# Editing a nanobody against ribonuclease P protein

The target was the bacterial ribonuclease P protein component.

Target sequence: MRFITSTREFQSIYQNYTKFSGNLFIYLIENNSSEEEFAVGIVTSKKVGKAVRRNKIKRRVKSFFRENRAQISAKGKMIIIAKPAAADADWQEIKKELHDFLEKIKTK

Starting nanobody, numbered sequentially: QVQLQESGGGLVQAGGSLRLSCAASGSLLAKSLIGWYRQAPGKQREFVAISWFELVHEAGSVKGRFTISRDNAKNTVYLQMNSLEPEDTAVYYCNVDGFLGNYWGQGTQVTVSA

Modelled complex:
Amino acid sequence: MRFITSTREFQSIYQNYTKFSGNLFIYLIENNSSEEEFAVGIVTSKKVGKAVRRNKIKRRVKSFFRENRAQISAKGKMIIIAKPAAADADWQEIKKELHDFLEKIKTK
Amino acid sequence: QVQLQESGGGLVQAGGSLRLSCAASGSLLAKSLIGWYRQAPGKQREFVAISWFELVHEAGSVKGRFTISRDNAKNTVYLQMNSLEPEDTAVYYCNVDGFLGNYWGQGTQVTVSA
Repeated sequence: MRFITSTREFQSIYQNYTKFSGNLFIYLIENNSSEEEFAVGIVTSKKVGKAVRRNKIKRRVKSFFRENRAQISAKGKMIIIAKPAAADADWQEIKKELHDFLEKIKTK
Repeated sequence: QVQLQESGGGLVQAGGSLRLSCAASGSLLAKSLIGWYRQAPGKQREFVAISWFELVHEAGSVKGRFTISRDNAKNTVYLQMNSLEPEDTAVYYCNVDGFLGNYWGQGTQVTVSA
């Protein structure tokens, strides 16, 4: 498990992806990825709030994936885009949605 | 239900500019992922630009030259293309991916001559 920060990797995902939408986040999963590791990039819009709030959401999402890295069997690249609703969500709501999404992508 | 109509393509000399438009009907652009993609003859479709709200990501090959934008009141997506090069010659497709689904336009031809 690793985090994506490079423009080239973001571009690779935008090239060909499948979108899933939750209450708090949008998920763009790279189609036909050859990536053997689970790789995730995190994007926030100014609609989420000022920089402090955006950085808090990024930290929380990163913390979720670090805490759960041993349970992640998925491979490939994805981008998680924070919706404005994520700014008002508490930590338990964020964890529940991210957990439910990881369970959803395991089954297929 | 959702229809996308591109316009603004054509023939232009290298160094020139064009503005592509994509009129959407039946969709709310304000809450959609919007994008532009292009396909040159004999090549795979390639990513040009994507936007969600004020977030903008552009392909490295067009960064600084192309700008994606939207006018939510007119329900229209734009691609401003500056400093055009012959390698920008392609059919350009707009893409809108919102709660009603993922829709593609039919494309508009851009041809850049030396």

Every structure and outcome here was computed, with nothing measured in a lab.

## 1. p.Leu55Tyr/p.Asn95Pro/p.Asp97Gly

In the starting binder, the first reference, CDR2's Leu55 rested against target Val43. In CDR3, Asn95 grazed target Tyr17 and Asp97 formed a salt bridge with target Lys19. With these three edits, predicted affinity fell sharply. No reliable pose emerged, and the edits' effects could not be separated.

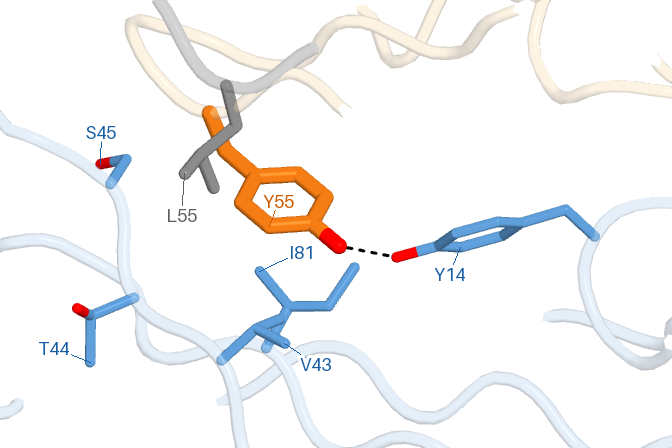
The p.Leu55Tyr site, with the old side chain gray, the new one orange, and target residues including Val43 and Ile81 blue. Only one of the repeated predictions is pictured each time, with dashes for its possible hydrogen bonds; only those that persist from model to model count as bonds in the text.

## 2. p.Gly98Tyr

Gly98 in CDR3 only brushed target Lys19. The predicted change in binding was a decrease. Tyr98 gained a backbone hydrogen bond to that lysine, and binder Asp97 bonded to target Tyr17, so the contacts did not explain the loss.

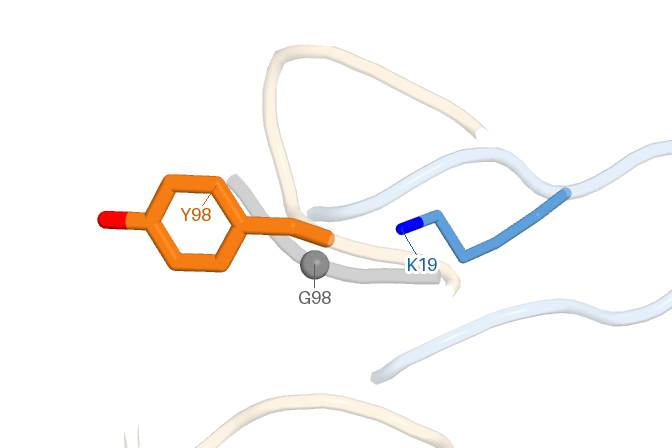
The p.Gly98Tyr edit beside target Lys19.

## 3. p.Ile50Val/p.Leu55Asn/p.Gly98Ser

Ile50 in CDR2 lay against target Tyr14 and Tyr17, while binder Leu55 met target Val43 and binder Gly98 skimmed target Lys19. The computed verdict was strongly detrimental. Lost hydrophobic packing may have contributed, but there was no dependable pose to check.

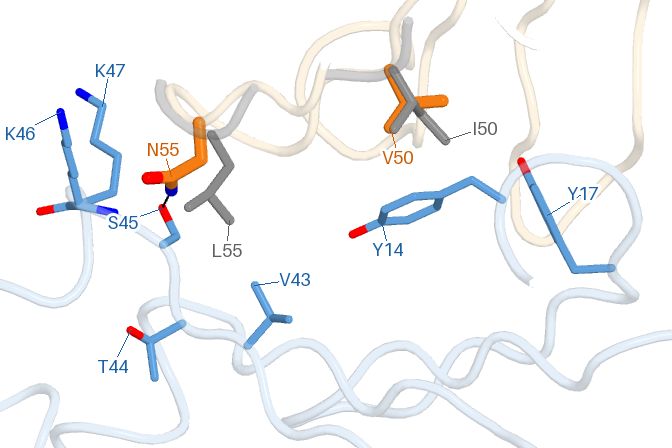
The p.Ile50Val/p.Leu55Asn edits near target Tyr14, Tyr17 and Val43.

## 4. p.Asn95Ile

Binder Asn95 made only glancing contact with target Tyr17. Against the reference, this mutant was predicted to bind far more weakly. It found no convincing pose, perhaps because the asparagine helped shape CDR3.

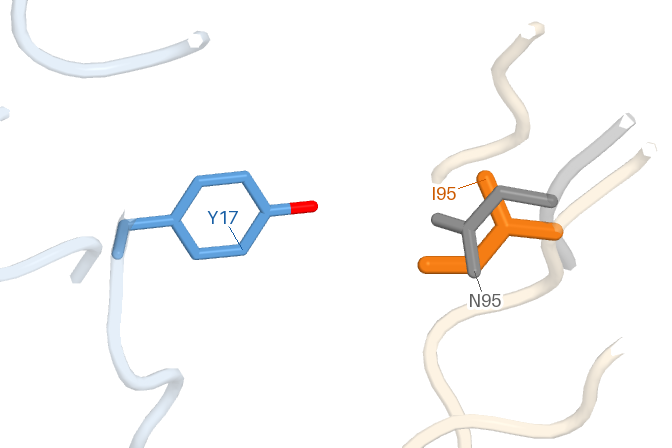
The p.Asn95Ile edit beside target Tyr17.

## 5. p.Glu54His

Glu54 in CDR2 lay along target loop residues Ser45 and Lys46, hydrogen-bonding to the latter's backbone. When histidine went in, predicted affinity dropped steeply. The pose was uncertain, though a rigid ring may have been unable to keep that bond.

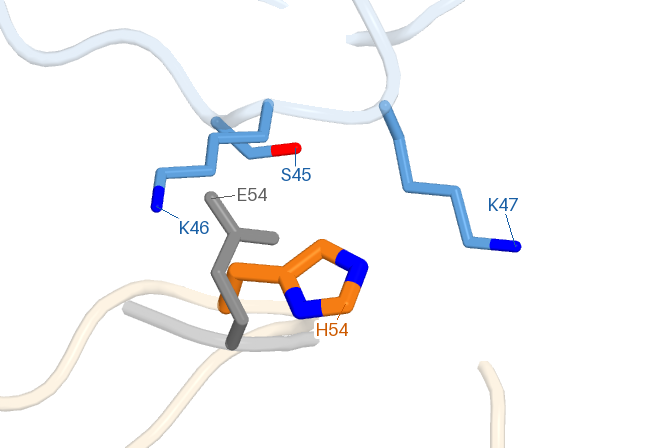
The p.Glu54His mutant overlaid on the reference pose, with target Ser45, Lys46 and Lys47.

## 6. p.Trp52Tyr

Trp52 in CDR2 covered target Ile26, Ile81, Ala82, Lys83 and Pro84. The modelled change in binding was a large increase, and this mutant became the reference. Tyr52 packed against just the two isoleucines. The smaller ring may have fitted these hydrophobic strand residues more comfortably, although the contacts alone did not explain the gain.

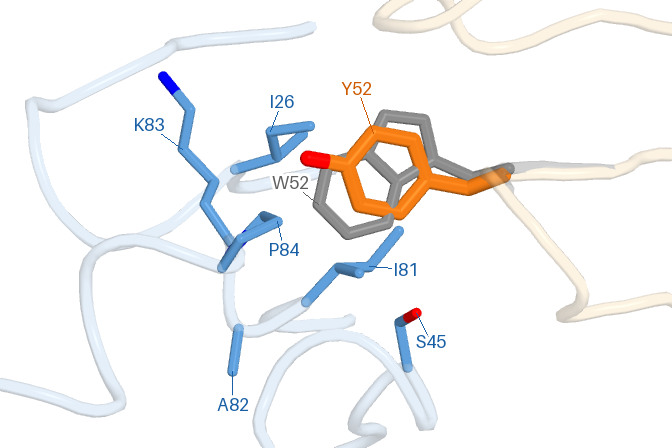
The p.Trp52Tyr edit among target Ile26, Ile81, Lys83 and Pro84.

## 7. p.Glu54Thr/p.His57Phe/p.Asp97Asn

Binder Glu54 now hydrogen-bonded to target Ser45 and the Lys46 backbone. His57 in CDR2 touched and bonded to target Tyr14, and binder Asp97 paired with target Lys19. The computed verdict was beneficial, and all three edits joined Tyr52 in the reference.

Thr54 kept the backbone bond, Asn97 touched Lys19 without a salt bridge, and Phe57 spread across target Thr7, Phe10, Gln11 and Tyr14. Binder Leu33 regained contact with target Lys19, while binder Glu58 lost a backbone bond to target Gln11. Broader packing on the target helix plausibly helped, but no edit was tested alone.

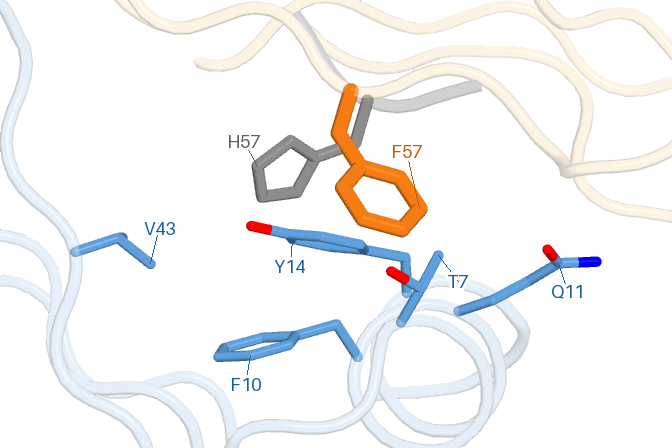
The p.His57Phe edit against target Thr7, Phe10, Gln11 and Tyr14.

## 8. p.Thr54Trp

Binder Thr54 hydrogen-bonded to the backbone of target Lys46. Next to the reference, the mutant was expected to bind much more weakly. Trp54 traded that bond for packing against target Lys47, and binder Leu55 lost target Ser45, suggesting that the bulky ring disturbed the fit along this loop.

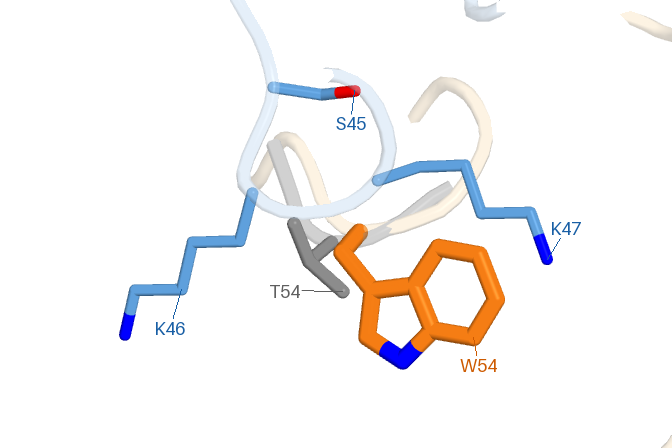
The p.Thr54Trp edit beside target Ser45, Lys46 and Lys47.

## 9. p.Thr54Asp

The same threonine, bonded to target Lys46, was changed again. With aspartate there, predicted affinity held, and the reference kept Thr54. Asp54 preserved the bond, added one to target Ser45 and packed against both residues. Keeping the backbone bond apparently mattered more than adding contacts.

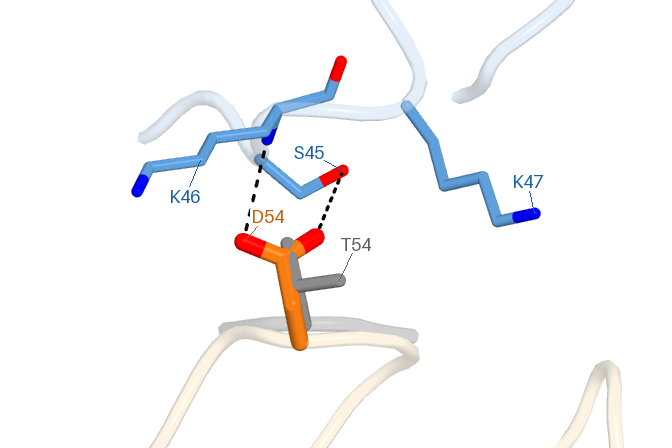
The p.Thr54Asp edit beside target Ser45, Lys46 and Lys47.

## 10. p.Phe53Trp/p.Thr54Trp/p.Phe57Trp

In CDR2, Phe53 leaned on target Lys47 and Pro84, while Thr54 held the target loop and Phe57 covered the helix. The predicted change in binding was a large decrease, with no trustworthy pose. Crowding seemed likely, but Trp54 had been damaging alone, so the other edits could not be judged.

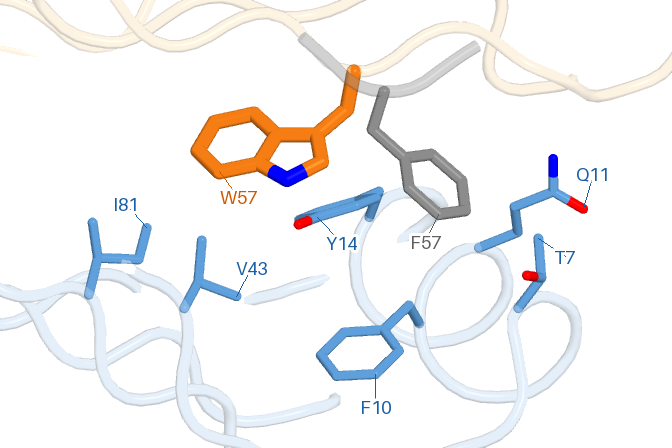
The p.Phe57Trp edit near target Thr7, Phe10, Gln11 and Tyr14.

## 11. p.Gly98Lys

Binder Gly98 scarcely reached target Lys19. The modelled verdict on lysine was strongly detrimental. Lys98 made little contact either, while binder Leu33 shifted from target Lys19 to Tyr17 and Leu28, and framework Tyr37 lost its packing against target Gln15. Charge repulsion was possible, but tyrosine had also hurt, hinting that the loop needed glycine's flexibility.

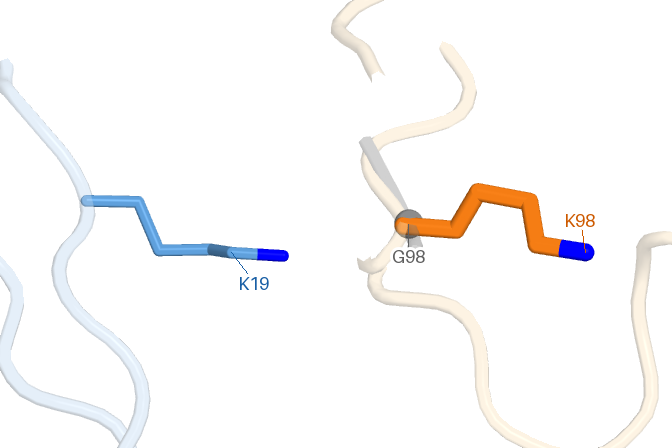
The p.Gly98Lys edit beside target Lys19.

## 12. p.Leu55Tyr/p.Ala59Glu/p.Asn95Thr

Binder Leu55 nestled against target Val43, Ser45 and Ile81, while binder Ala59 and Asn95 grazed target Gln11 and Tyr17, respectively. Compared with the reference, predicted binding was far weaker. Tyrosine may have overfilled the leucine's site, but three edits and an unreliable pose left the cause open.

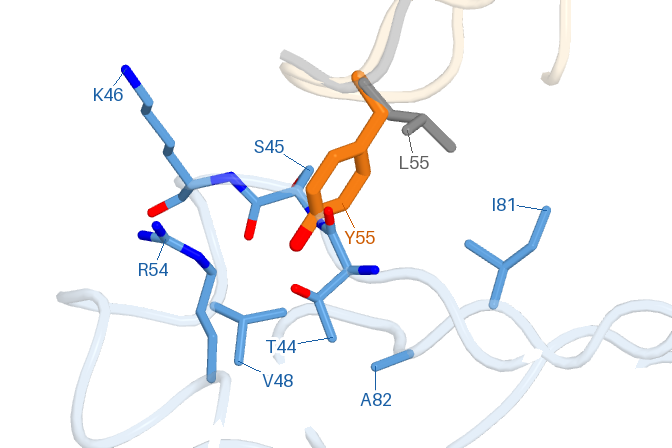
The p.Leu55Tyr edit overlaid on the reference pose, near target Thr44, Ser45 and Ile81.

## 13. p.Ala30Glu

Ala30 in CDR1 had no lasting contact with the target. When glutamate replaced it, predicted affinity stayed about level, and the edit was not kept. Glu30 also stayed clear, which probably explained why its charge mattered little.

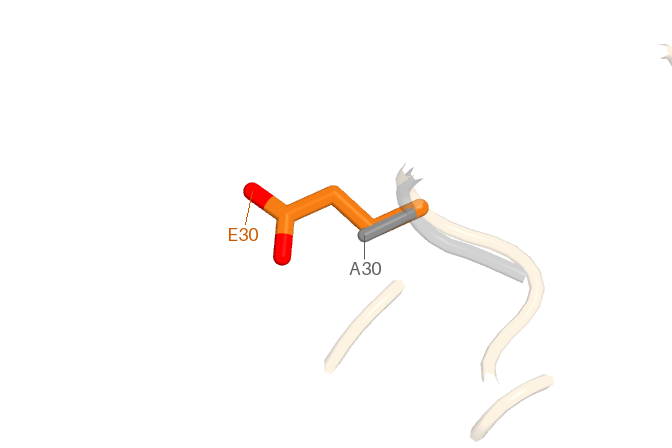
The p.Ala30Glu edit, with no target residue close enough to draw.

## 14. p.Asn97Ser

Binder Asn97 rested against target Lys19. The computed change in binding was a steep decrease. Ser97 hydrogen-bonded to the lysine, but binder Leu33 moved from it to target Tyr17, and binder Tyr37 stopped packing against target Gln15. The new bond seemingly could not repay the lost packing.

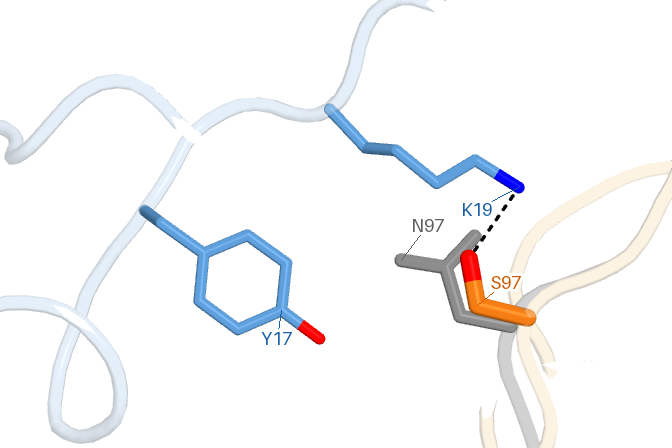
The p.Asn97Ser edit beside target Tyr17 and Lys19.

## 15. p.Leu55Asn

Binder Leu55 sat among target Val43, Ser45 and Ile81. The predicted verdict was detrimental. Asn55 bonded to the backbone of target Thr44 and Ser45 but left both hydrophobic partners, the likely cost of a polar replacement. Binder Tyr52 also lost a contact with target Lys83, although binder Leu33 gained target Tyr17, Ile26 and Leu28.

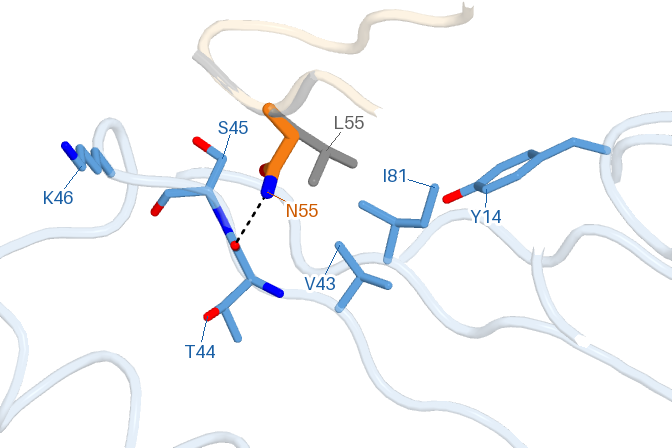
The p.Leu55Asn edit among target Val43, Thr44, Ser45 and Ile81.

## 16. p.Thr54Pro

Binder Thr54 supplied the hydrogen bond to target Lys46. Set against the reference, this mutant was predicted to bind far less tightly. Pro54 touched target Ser45 and Lys47 without that bond, and binder Tyr52 and Phe53 lost target Lys83 and Pro84, respectively. Proline's rigid ring may also have distorted CDR2.

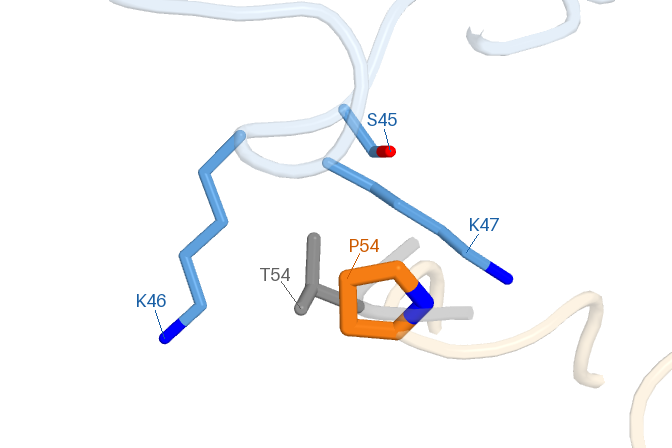
The p.Thr54Pro edit beside target Ser45, Lys46 and Lys47.

## 17. p.Phe57Leu

Binder Phe57 covered target Thr7, Phe10, Gln11 and Tyr14. With leucine in its place, predicted affinity plunged and no reliable pose remained. Since histidine and phenylalanine had both been accommodated, a flat ring probably mattered more than hydrophobicity alone.

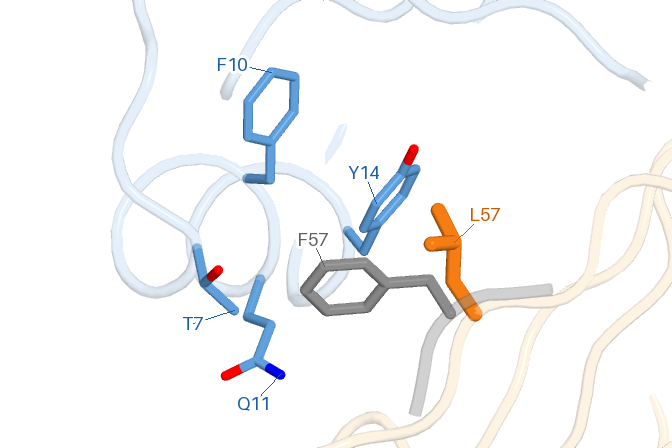
The p.Phe57Leu edit against target Thr7, Phe10, Gln11 and Tyr14.

## 18. p.Ile50Thr/p.Phe57Leu/p.Ala59Phe

Binder Ile50 contacted target Tyr14 and Tyr17. Nearby in CDR2, Phe57 lay on the target helix and Ala59 brushed its Gln11. The predicted change in binding was a large decrease, with an uncertain pose. Leu57 could have accounted for this alone, leaving the other edits unresolved.

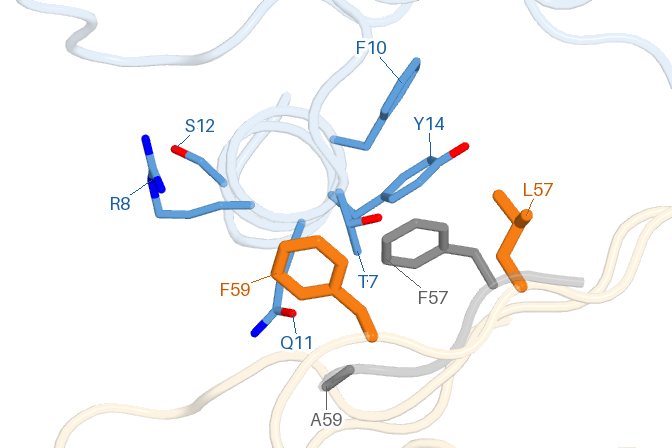
The p.Phe57Leu/p.Ala59Phe edits overlaid on the reference pose, near target Thr7, Phe10, Gln11 and Tyr14.

## What this target wanted

The best design was mutant 7, carrying p.Trp52Tyr/p.Glu54Thr/p.His57Phe/p.Asp97Asn. It had a confidently modelled interface and was predicted to bind far better than the start.

Final sequence: QVQLQESGGGLVQAGGSLRLSCAASGSLLAKSLIGWYRQAPGKQREFVAISYFTLVFEAGSVKGRFTISRDNAKNTVYLQMNSLEPEDTAVYYCNVNGFLGNYWGQGTQVTVSA

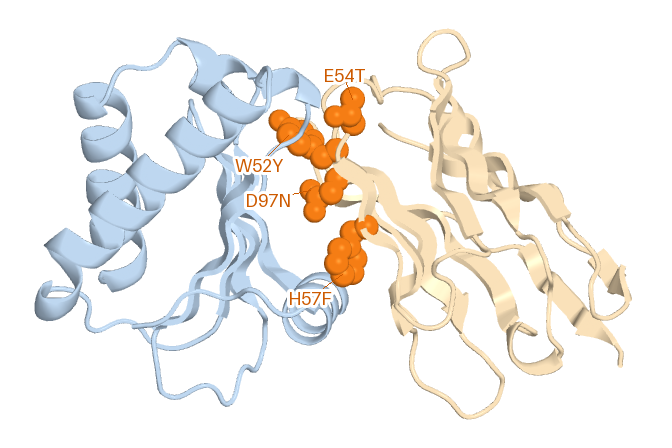
The final complex, with the target pale blue, the binder pale orange and the changed side chains as orange spheres.

CDR2 carried much of the interface. The predictions favored tyrosine over tryptophan at binder position 52, facing target Ile26 and Ile81, and a compact polar residue at 54, threonine or aspartate, bonded to the target's Lys46 backbone. They also favored leucine at 55 against target Val43 and Ile81, and phenylalanine at 57 across the helix.

Binder Ile50 and Phe53 added hydrophobic packing, though neither was edited alone. Framework Tyr37, Arg45, Phe47 and Gly60, never varied, held the target helix. Around target Lys19, the favored arrangement kept binder Leu33 and Asn97 in contact, with glycine at 98.

The predictions argued against large rings or proline at 54, asparagine at 55, leucine at 57, isoleucine at 95, serine at 97 and large side chains at 98. They also disfavored new hydrogen bonds that came at the expense of existing packing.